The target is a bacterial clan AA aspartic protease.

Target sequence: MDDIYVPIIVENYRDRLLTENGYLEPENIRSEKVRVLADSGSTMLVLPQDLIERLGLIIKKDKVIVTYADERKEERPVAGTLTVRVGDRSMETDCVVNPPTSEPLLGQIILERLDLLVDCKEGKLIPRPEWPYLPMLKLK

Starting nanobody, numbered sequentially along the chain: QVQLQESGGGLVQAGGSLRLSCAASGSSIEDLEVGWYRQAPGKQREFVAISYGDYANYAGSVKGRFTISRDNAKNTVYLQMNSLEPEDTAVYYCNVIINKTVYWGQGTQVTVSA

In silico complex, binder last:
């Protein structure tokens, strides 16, 4: 199965909120375009520390335990809050902090909340074909 | 209802120092992000620094000259401003965000003369 890389926009949510309330101009929102690996094996959005610093995000008090396929465990910091945009869909989230220059990962929480499917044949994310206009989320 | 009040501004010569305070009431700042922003006459409000717990981040233009700190017992955040330059002249505001609502102080004027 080929790896699928997706362009996303990540931005400082605090800057976005201030802009929406008229306190900050939109050009001053700290924001980055990144290519991320769509990775249904990861739970969260995972970003390298150097990107988190450029976005001006806060390292939160919370930590998470990440597990690897060989069952090794590590503690990782959590940073946020950020807005993730994939195409015309977006959400607010925190992310796991990985070492500087590491590969960004777009995890299952993001894919499910935005209701984006991996099209392995075309190598891209697509909206649900039966209702592509809005995210369709399960409640039952 | 949180209320914020800045203090410590004034007139200072270039190269001088000031310490600003952002005193909060109505809510503890211990688990809040507290930000400092500034607005010079005729300019847009711009980010200066942010504090959360032991973490701080700074705008590039002030990094190395300004230091943010907090005293949770006094429910107060400080901005130590060293090596002040005339371009640092502005009204300085602190803020917190609670449940997507932004709360600002009234601002404190900093004037740096050449």
């Amino acid at each position: 199965m080929d790896d699928i890389y997706v362009p996303i926009i990540v931005e400082n949510y605090r800057d976005r909120l201030l802009t929406e309330n008229g306190y900050l101009e939109p050009e001053n929102i700290r924001s980055e375009k990144v290519r991320v690996l769509a990775d249904s094996g990861s739970t969260m959005l995972v970003l390298p520390q150097d990107l988190i610093e450029r976005l001006g995000l806060i390292i939160k008090k919370d930590k998470v335990i990440v597990t690897y396929a060989d069952e090794r465990k590590e503690e990782r910091p959590v940073a946020g809050t950020l807005t993730v945009r994939v195409g015309d869909r977006s959400m607010e989230t925190d992310c796991v902090v990985n070492p500087p220059t590491s590969e960004p990962l777009l995890g299952q929480i993001i894919l499910e909340r935005l209701d984006l499917l991996v099209d392995c044949k075309e190598g891209k994310l697509i909206p649900r074909p039966e209702w592509p206009y809005l995210p369709m989320l399960k409640l039952k | 209802q949180v209320q914020l009040q800045e203090s410590g501004g004034g007139l200072v010569q270039a190269g001088g120092s000031l310490r600003l305070s952002c005193a909060a009431s109505g809510s503890s700042i211990e688990d809040l992000e507290v930000g400092w922003y500034r607005q010079a006459p005729g300019k847009q409000r711009e980010f200066v620094a942010i504090s959360y717990g032991d973490y701080a981040n700074y705008a590039g233009s002030v990094k190395g000259r300004f230091t943010i700190s907090r005293d949770n017992a006094k429910n107060t955040v400080y901005l130590q401003m060293n090596s002040l330059e005339p371009e640092d002249t502005a009204v300085y505001y602190c803020n917190v965000i609670i449940n997507k609502t932004v709360y600002w102080g009234q601002g404190t004027q900093v004037t740096v003369s050449a």

All structures and binding effects described here are computed, and however plausible, none has been measured.

## Step 1: positions 33, 52 and 102

The binder receives tyrosine in place of Glu33 (CDR1) and leucine in place of both Tyr52 (CDR2) and Val102 (CDR3). Glu33 forms a salt bridge with target Arg14, Tyr52 lies against target Ile58, Lys60 and Lys61, and Val102 meets target Leu18 and Tyr23.

The variant severely underperforms the starting design in silico. No reliable complex emerges; losing the salt bridge is a plausible cause, but the replacements cannot be separated.

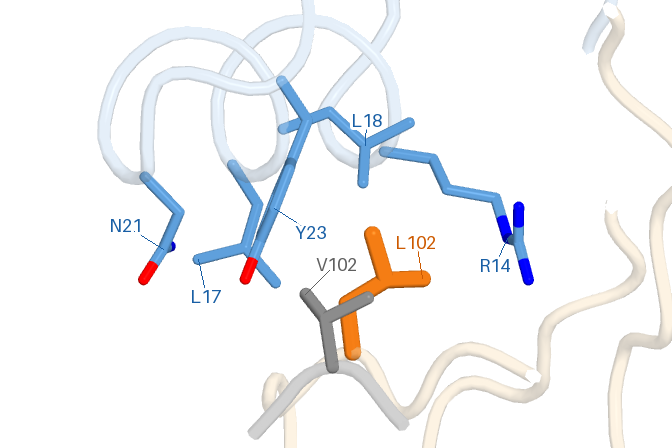
Leucine in place of Val102, overlaid on the earlier pose near target Leu18 and Tyr23, with the old side chain gray, the new one orange and target residues blue. The close-ups each come from a single predicted structure, whose polar contacts are dashed; the text counts only contacts that most of the models share.

## Step 2: position 96

This step puts threonine in place of Val96, a CDR3 residue that only grazes target Arg14.

Predicted affinity rises, and Thr96 is carried forward. Threonine is equally peripheral, but binder Asn57 gains a hydrogen bond to the backbone of target Glu53, while binder Glu33 loses its backbone bond to Arg14. The local contacts do not explain the gain.

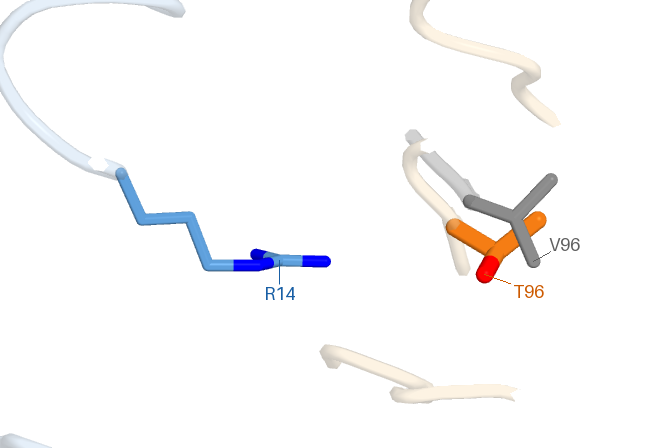
Threonine in place of Val96, beside target Arg14.

## Step 3: position 57

CDR2 takes arginine in place of Asn57, the residue now hydrogen-bonded to the backbone of target Glu53.

The modelled interface deteriorates, so Asn57 stays. Arginine rests against target Glu53 and Gly56 and bonds instead to the backbone of Leu57. A short, neutral amide probably fits this stretch of main chain better than a long, charged side chain.

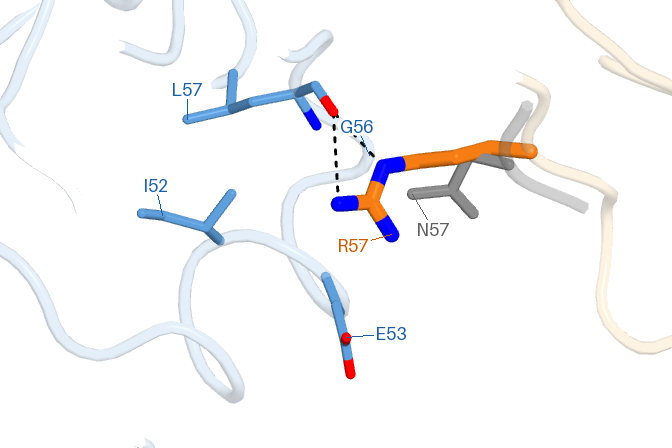
Arginine in place of Asn57, with target Glu53, Gly56 and Leu57.

## Step 4: positions 50, 52 and 97

The replacements are threonine in place of Ile50, phenylalanine in place of Tyr52 and valine in place of Ile97. In CDR2, Ile50 contacts target Arg14 and Ile58, and Tyr52 covers target Ile58, Lys60 and Lys61. In CDR3, Ile97 lies on the target helix at Arg14, Leu17 and Leu18.

Predicted affinity falls steeply below that of the best design so far, and the binder cannot be placed with confidence. Each side chain is trimmed, so cumulative loss of packing may be responsible.

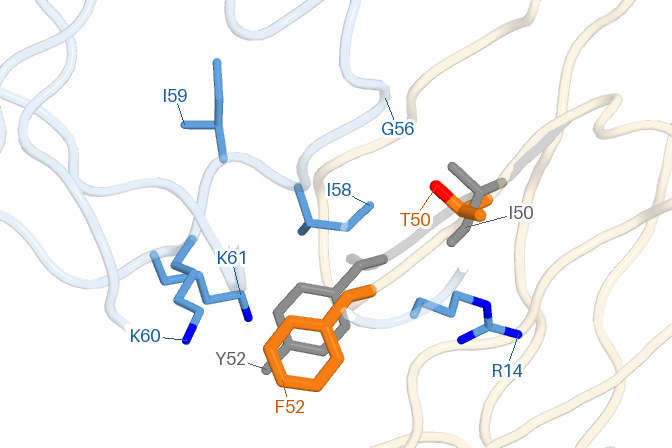
Phenylalanine in place of Tyr52 and threonine in place of Ile50, near target Arg14, Ile58 and Lys61.

## Step 5: position 52

Valine in place of Tyr52 exchanges the ring lying along target Ile58, Lys60 and Lys61 for a short, branched side chain.

The design underperforms by a wide margin in silico and is set aside. Valine reaches only Ile58, and binder Glu30 loses its backbone hydrogen bond to target Lys61. Valine apparently offers nothing to offset the lost lysine contacts.

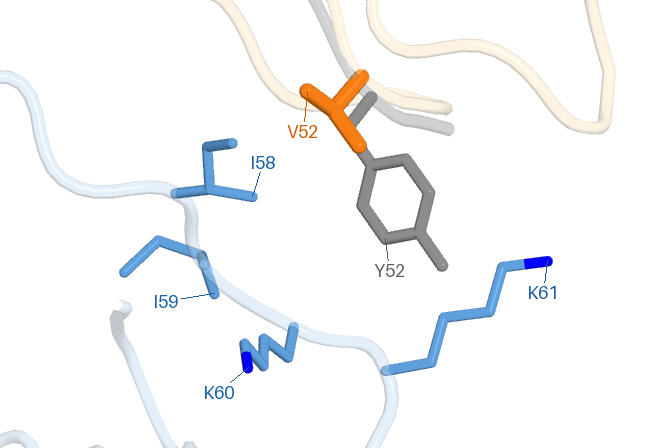
Valine in place of Tyr52, beside target Ile58 to Lys61.

## Step 6: position 97

Here the binder has threonine in place of Ile97, which sits against target Arg14, Leu17 and Leu18.

The modelled interface deteriorates sharply, and Ile97 is retained. Threonine merely brushes Arg14 and Leu17, and binder Val102 loses contact with target Tyr23. This leucine-bearing helix face probably needs a larger, nonpolar partner.

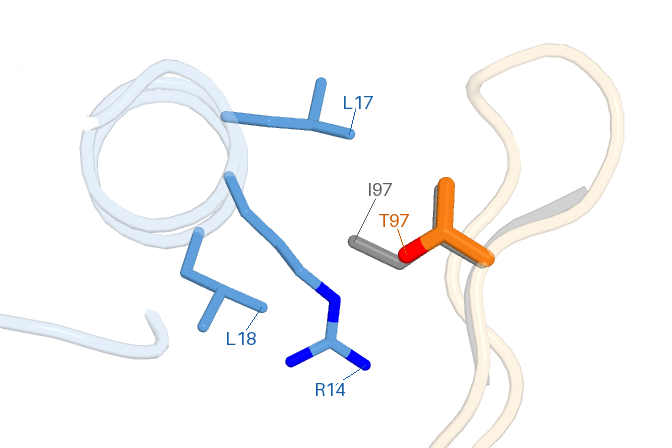
Threonine in place of Ile97, with target Arg14, Leu17 and Leu18.

## Step 7: position 52

Asparagine in place of Tyr52 puts a small amide where the ring meets target Ile58, Lys60 and Lys61.

In silico, this variant outperforms the best design so far and succeeds it. Asn52 still touches Ile58 and Lys61, hydrogen-bonds to the backbone of target Ile59, and bonds through its own backbone to Lys61. Nearby, binder Asp54 gains contact with Lys61, and binder Asn57 takes over from Tyr55 in bonding to the backbone of target Leu57. Pairing with the loop's exposed main chain likely supplies the compensation that valine could not.

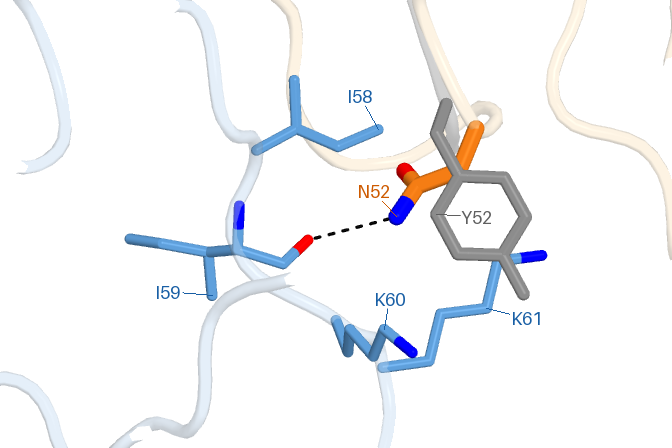
Asparagine in place of Tyr52, beside target Ile58 to Lys61.

## Step 8: positions 35, 56 and 95

This step combines lysine in place of Gly35 (CDR1), arginine in place of Ala56 (CDR2) and phenylalanine in place of Asn95 (CDR3). Gly35 and Ala56 lightly touch target Arg14 and Ile58, respectively, while Asn95 hydrogen-bonds to Arg14.

A large fall in predicted affinity follows, with no dependable binding geometry, and none of the replacements is kept. Adding positive charge near Arg14 while removing a hydrogen-bond partner is plausibly unfavorable, as is the extra bulk.

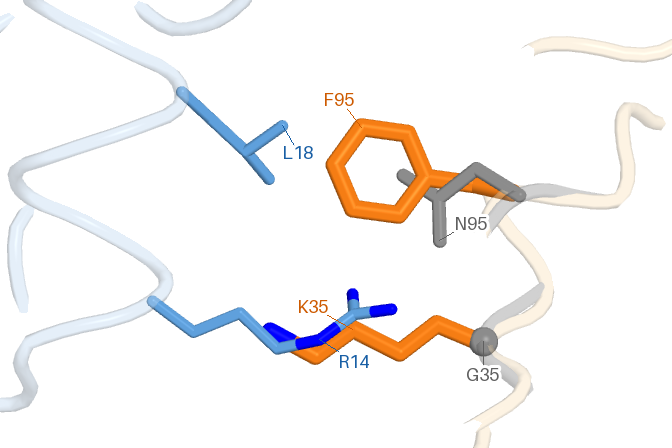
Phenylalanine in place of Asn95 and lysine in place of Gly35, overlaid on the earlier pose near target Arg14 and Leu18.

## Step 9: positions 30, 55 and 100

The binder takes tyrosine in place of Glu30 (CDR1) and isoleucine in place of both Tyr55 (CDR2) and Lys100 (CDR3). The Glu30 backbone bonds to target Lys61, Tyr55 rests on target Ile59 and Lys60, and Lys100 leans on target Leu17.

The combination underperforms heavily in silico and is dropped. Tyr30 preserves the backbone bond, but both isoleucines make only marginal contact, and binder Asn52 loses its hold on Lys61. This step alone cannot apportion the damage.

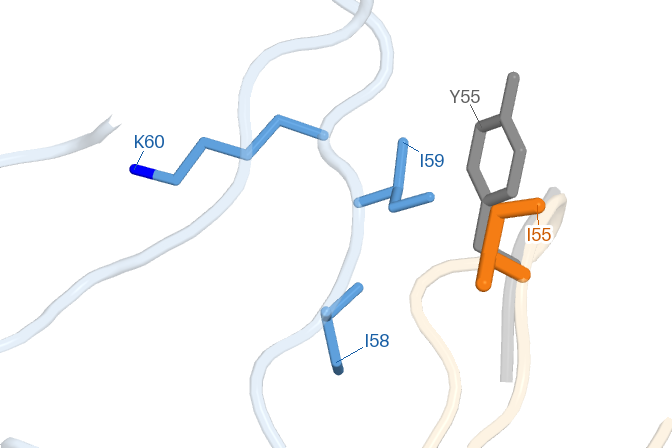
Isoleucine in place of Tyr55, near target Ile58, Ile59 and Lys60.

## Step 10: position 55

Isoleucine in place of Tyr55 now appears alone, removing the ring that contacts target Ile59 and Lys60.

Predicted affinity falls markedly, so Tyr55 stays, and this replacement could account for the previous result. Ile55 contacts target Ile58 and Ile59 but not Lys60, and binder Asn52 again parts from target Lys61. A side chain branched close to the backbone may suit this part of CDR2 poorly.

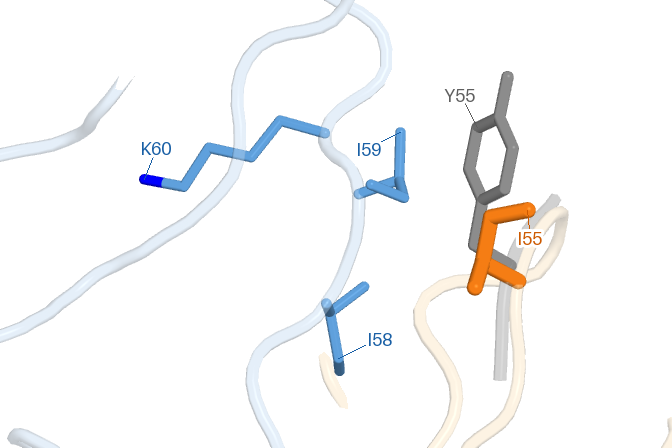
Isoleucine in place of Tyr55, with target Ile58, Ile59 and Lys60.

## Step 11: positions 50, 52 and 96

Leucine in place of Ile50 accompanies two reversions, tyrosine in place of Asn52 and valine in place of Thr96. Ile50 contacts target Arg14, Thr96 skims it, and Asn52 hydrogen-bonds to target Ile59 and Lys61.

The modelled interface deteriorates greatly, leaving the best design so far unchanged. Leu50 meets target Arg14 and Ile58, but Tyr52 touches only Ile58, and binder Asn57 loses its bond to target Leu57. Undoing earlier gains probably contributes; the effect of leucine itself is unresolved.

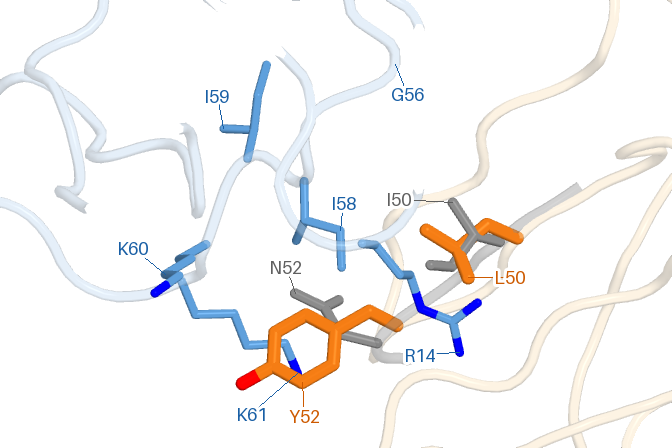
Tyrosine in place of Asn52 and leucine in place of Ile50, near target Arg14 and Ile58 to Lys61.

## Step 12: positions 54, 55 and 100

The replacements are tyrosine in place of Asp54, glycine in place of Tyr55 and leucine in place of Lys100. In CDR2, Asp54 touches target Lys61 and Tyr55 covers target Ile59 and Lys60; Lys100 meets target Leu17.

The modelled interface improves, and all three are carried forward. Tyr54 lies against Lys61, Leu100 against Leu17, and Gly55 scarcely reaches the target. Binder Ile50 regains target Ile58, while binder Asn52 loses Lys61, so that loss alone is unlikely to explain step 10. Glycine may relax the loop, the ring may cover the lysine's aliphatic stem, and leucine may better match Leu17, but no contribution is isolated.

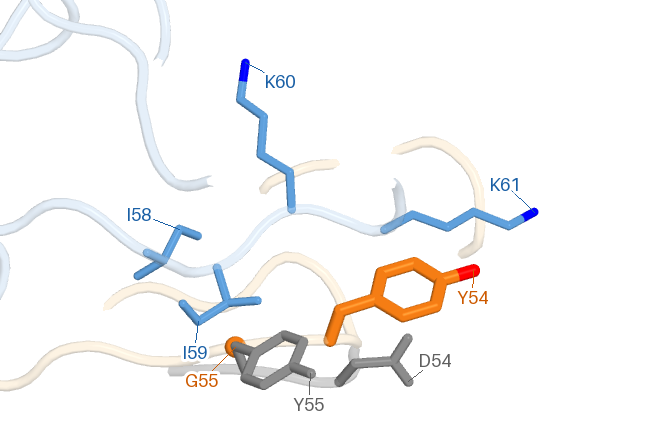
Glycine in place of Tyr55 and tyrosine in place of Asp54, beside target Ile58 to Lys61.

## Step 13: position 52

The binder carries leucine in place of Asn52, which contacts target Ile58 and bonds to the backbone of Ile59.

Predicted affinity falls considerably, and Asn52 remains. Leucine keeps the Ile58 contact without the hydrogen bond, and binder Leu100 slips off target Leu17. Because the two side chains are similar in shape, the amide's polarity is probably what matters.

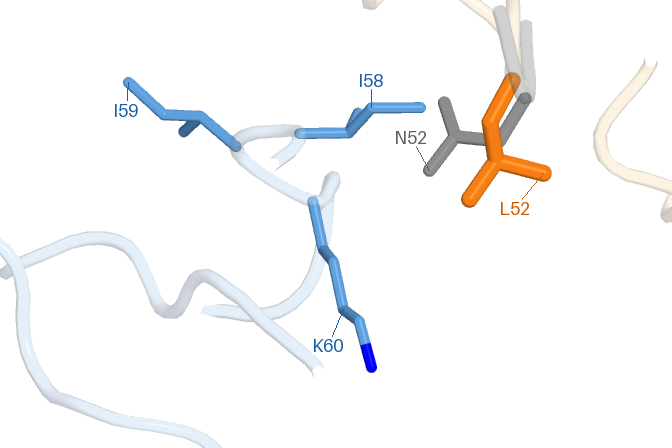
Leucine in place of Asn52, with target Ile58, Ile59 and Lys60.

## Step 14: position 56

Isoleucine in place of Ala56 enlarges a CDR2 side chain at the fringe of target Ile58.

Performance in silico is essentially unchanged, and Ala56 is kept. Isoleucine remains marginal, while binder Tyr54 gains contact with target Lys60 and binder Asn57 loses its bond to target Leu57. The added bulk seems to find little to engage.

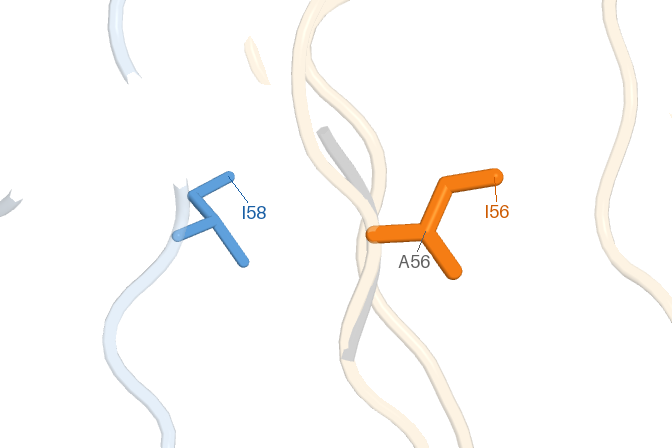
Isoleucine in place of Ala56, near target Ile58.

## Step 15: position 95

CDR3 receives arginine in place of Asn95, a hydrogen-bond partner of target Arg14.

The variant underperforms drastically in silico and is discarded. No trustworthy bound arrangement is found, so the reason is inferred: a long cation would probably crowd and repel Arg14 where the small amide accommodates it.

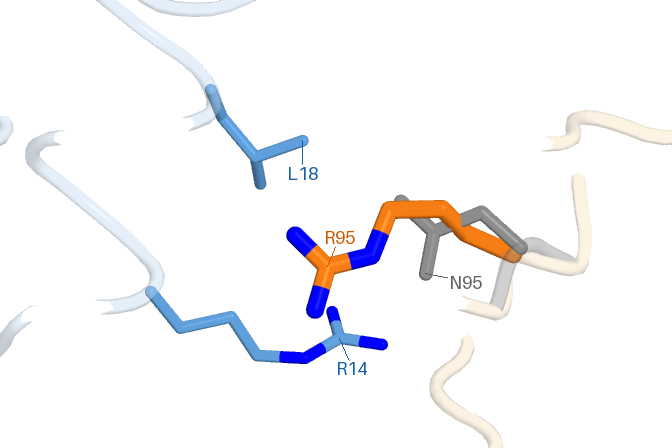
Arginine in place of Asn95, overlaid on the earlier pose near target Arg14 and Leu18.

## What the predictions favor

The best design overall comes from step 12 and carries Asn52, Tyr54, Gly55, Thr96 and Leu100. It far outperforms the starting nanobody in silico, with a confidently modelled interface.

Final sequence: QVQLQESGGGLVQAGGSLRLSCAASGSSIEDLEVGWYRQAPGKQREFVAISNGYGANYAGSVKGRFTISRDNAKNTVYLQMNSLEPEDTAVYYCNTIINLTVYWGQGTQVTVSA

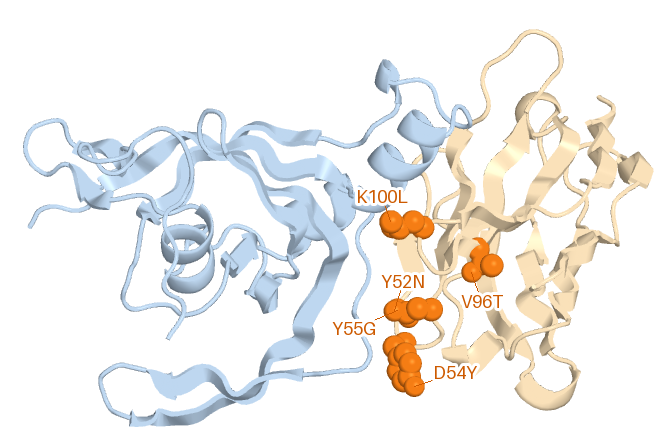
The whole final complex, with the target pale blue, the binder pale orange and side chains that differ from the start as orange spheres.

Around target Arg14, the predictions favor an acid at binder position 33 and neutral hydrogen-bond partners at Tyr37 and Asn95. Target Leu17, Leu18 and Tyr23 are covered by the binder's hydrophobic Ile97, Leu100, Val102 and Trp104, of which only Ile97 is tested alone. Framework Gln44 and Phe47 contact the target between Glu25 and Arg30 but are never varied.

Along target Glu53 to Lys61, the preference is for small amides at binder positions 52 and 57 that bond to exposed backbone, with binder Ile50 against target Ile58. Binder Tyr54, Gly55 and Leu100 are supported only as a set, and Thr96 helps for no evident reason. The predictions disfavor arginine at binder positions 57 and 95, valine or leucine at 52, isoleucine at 55 and a small polar residue at 97.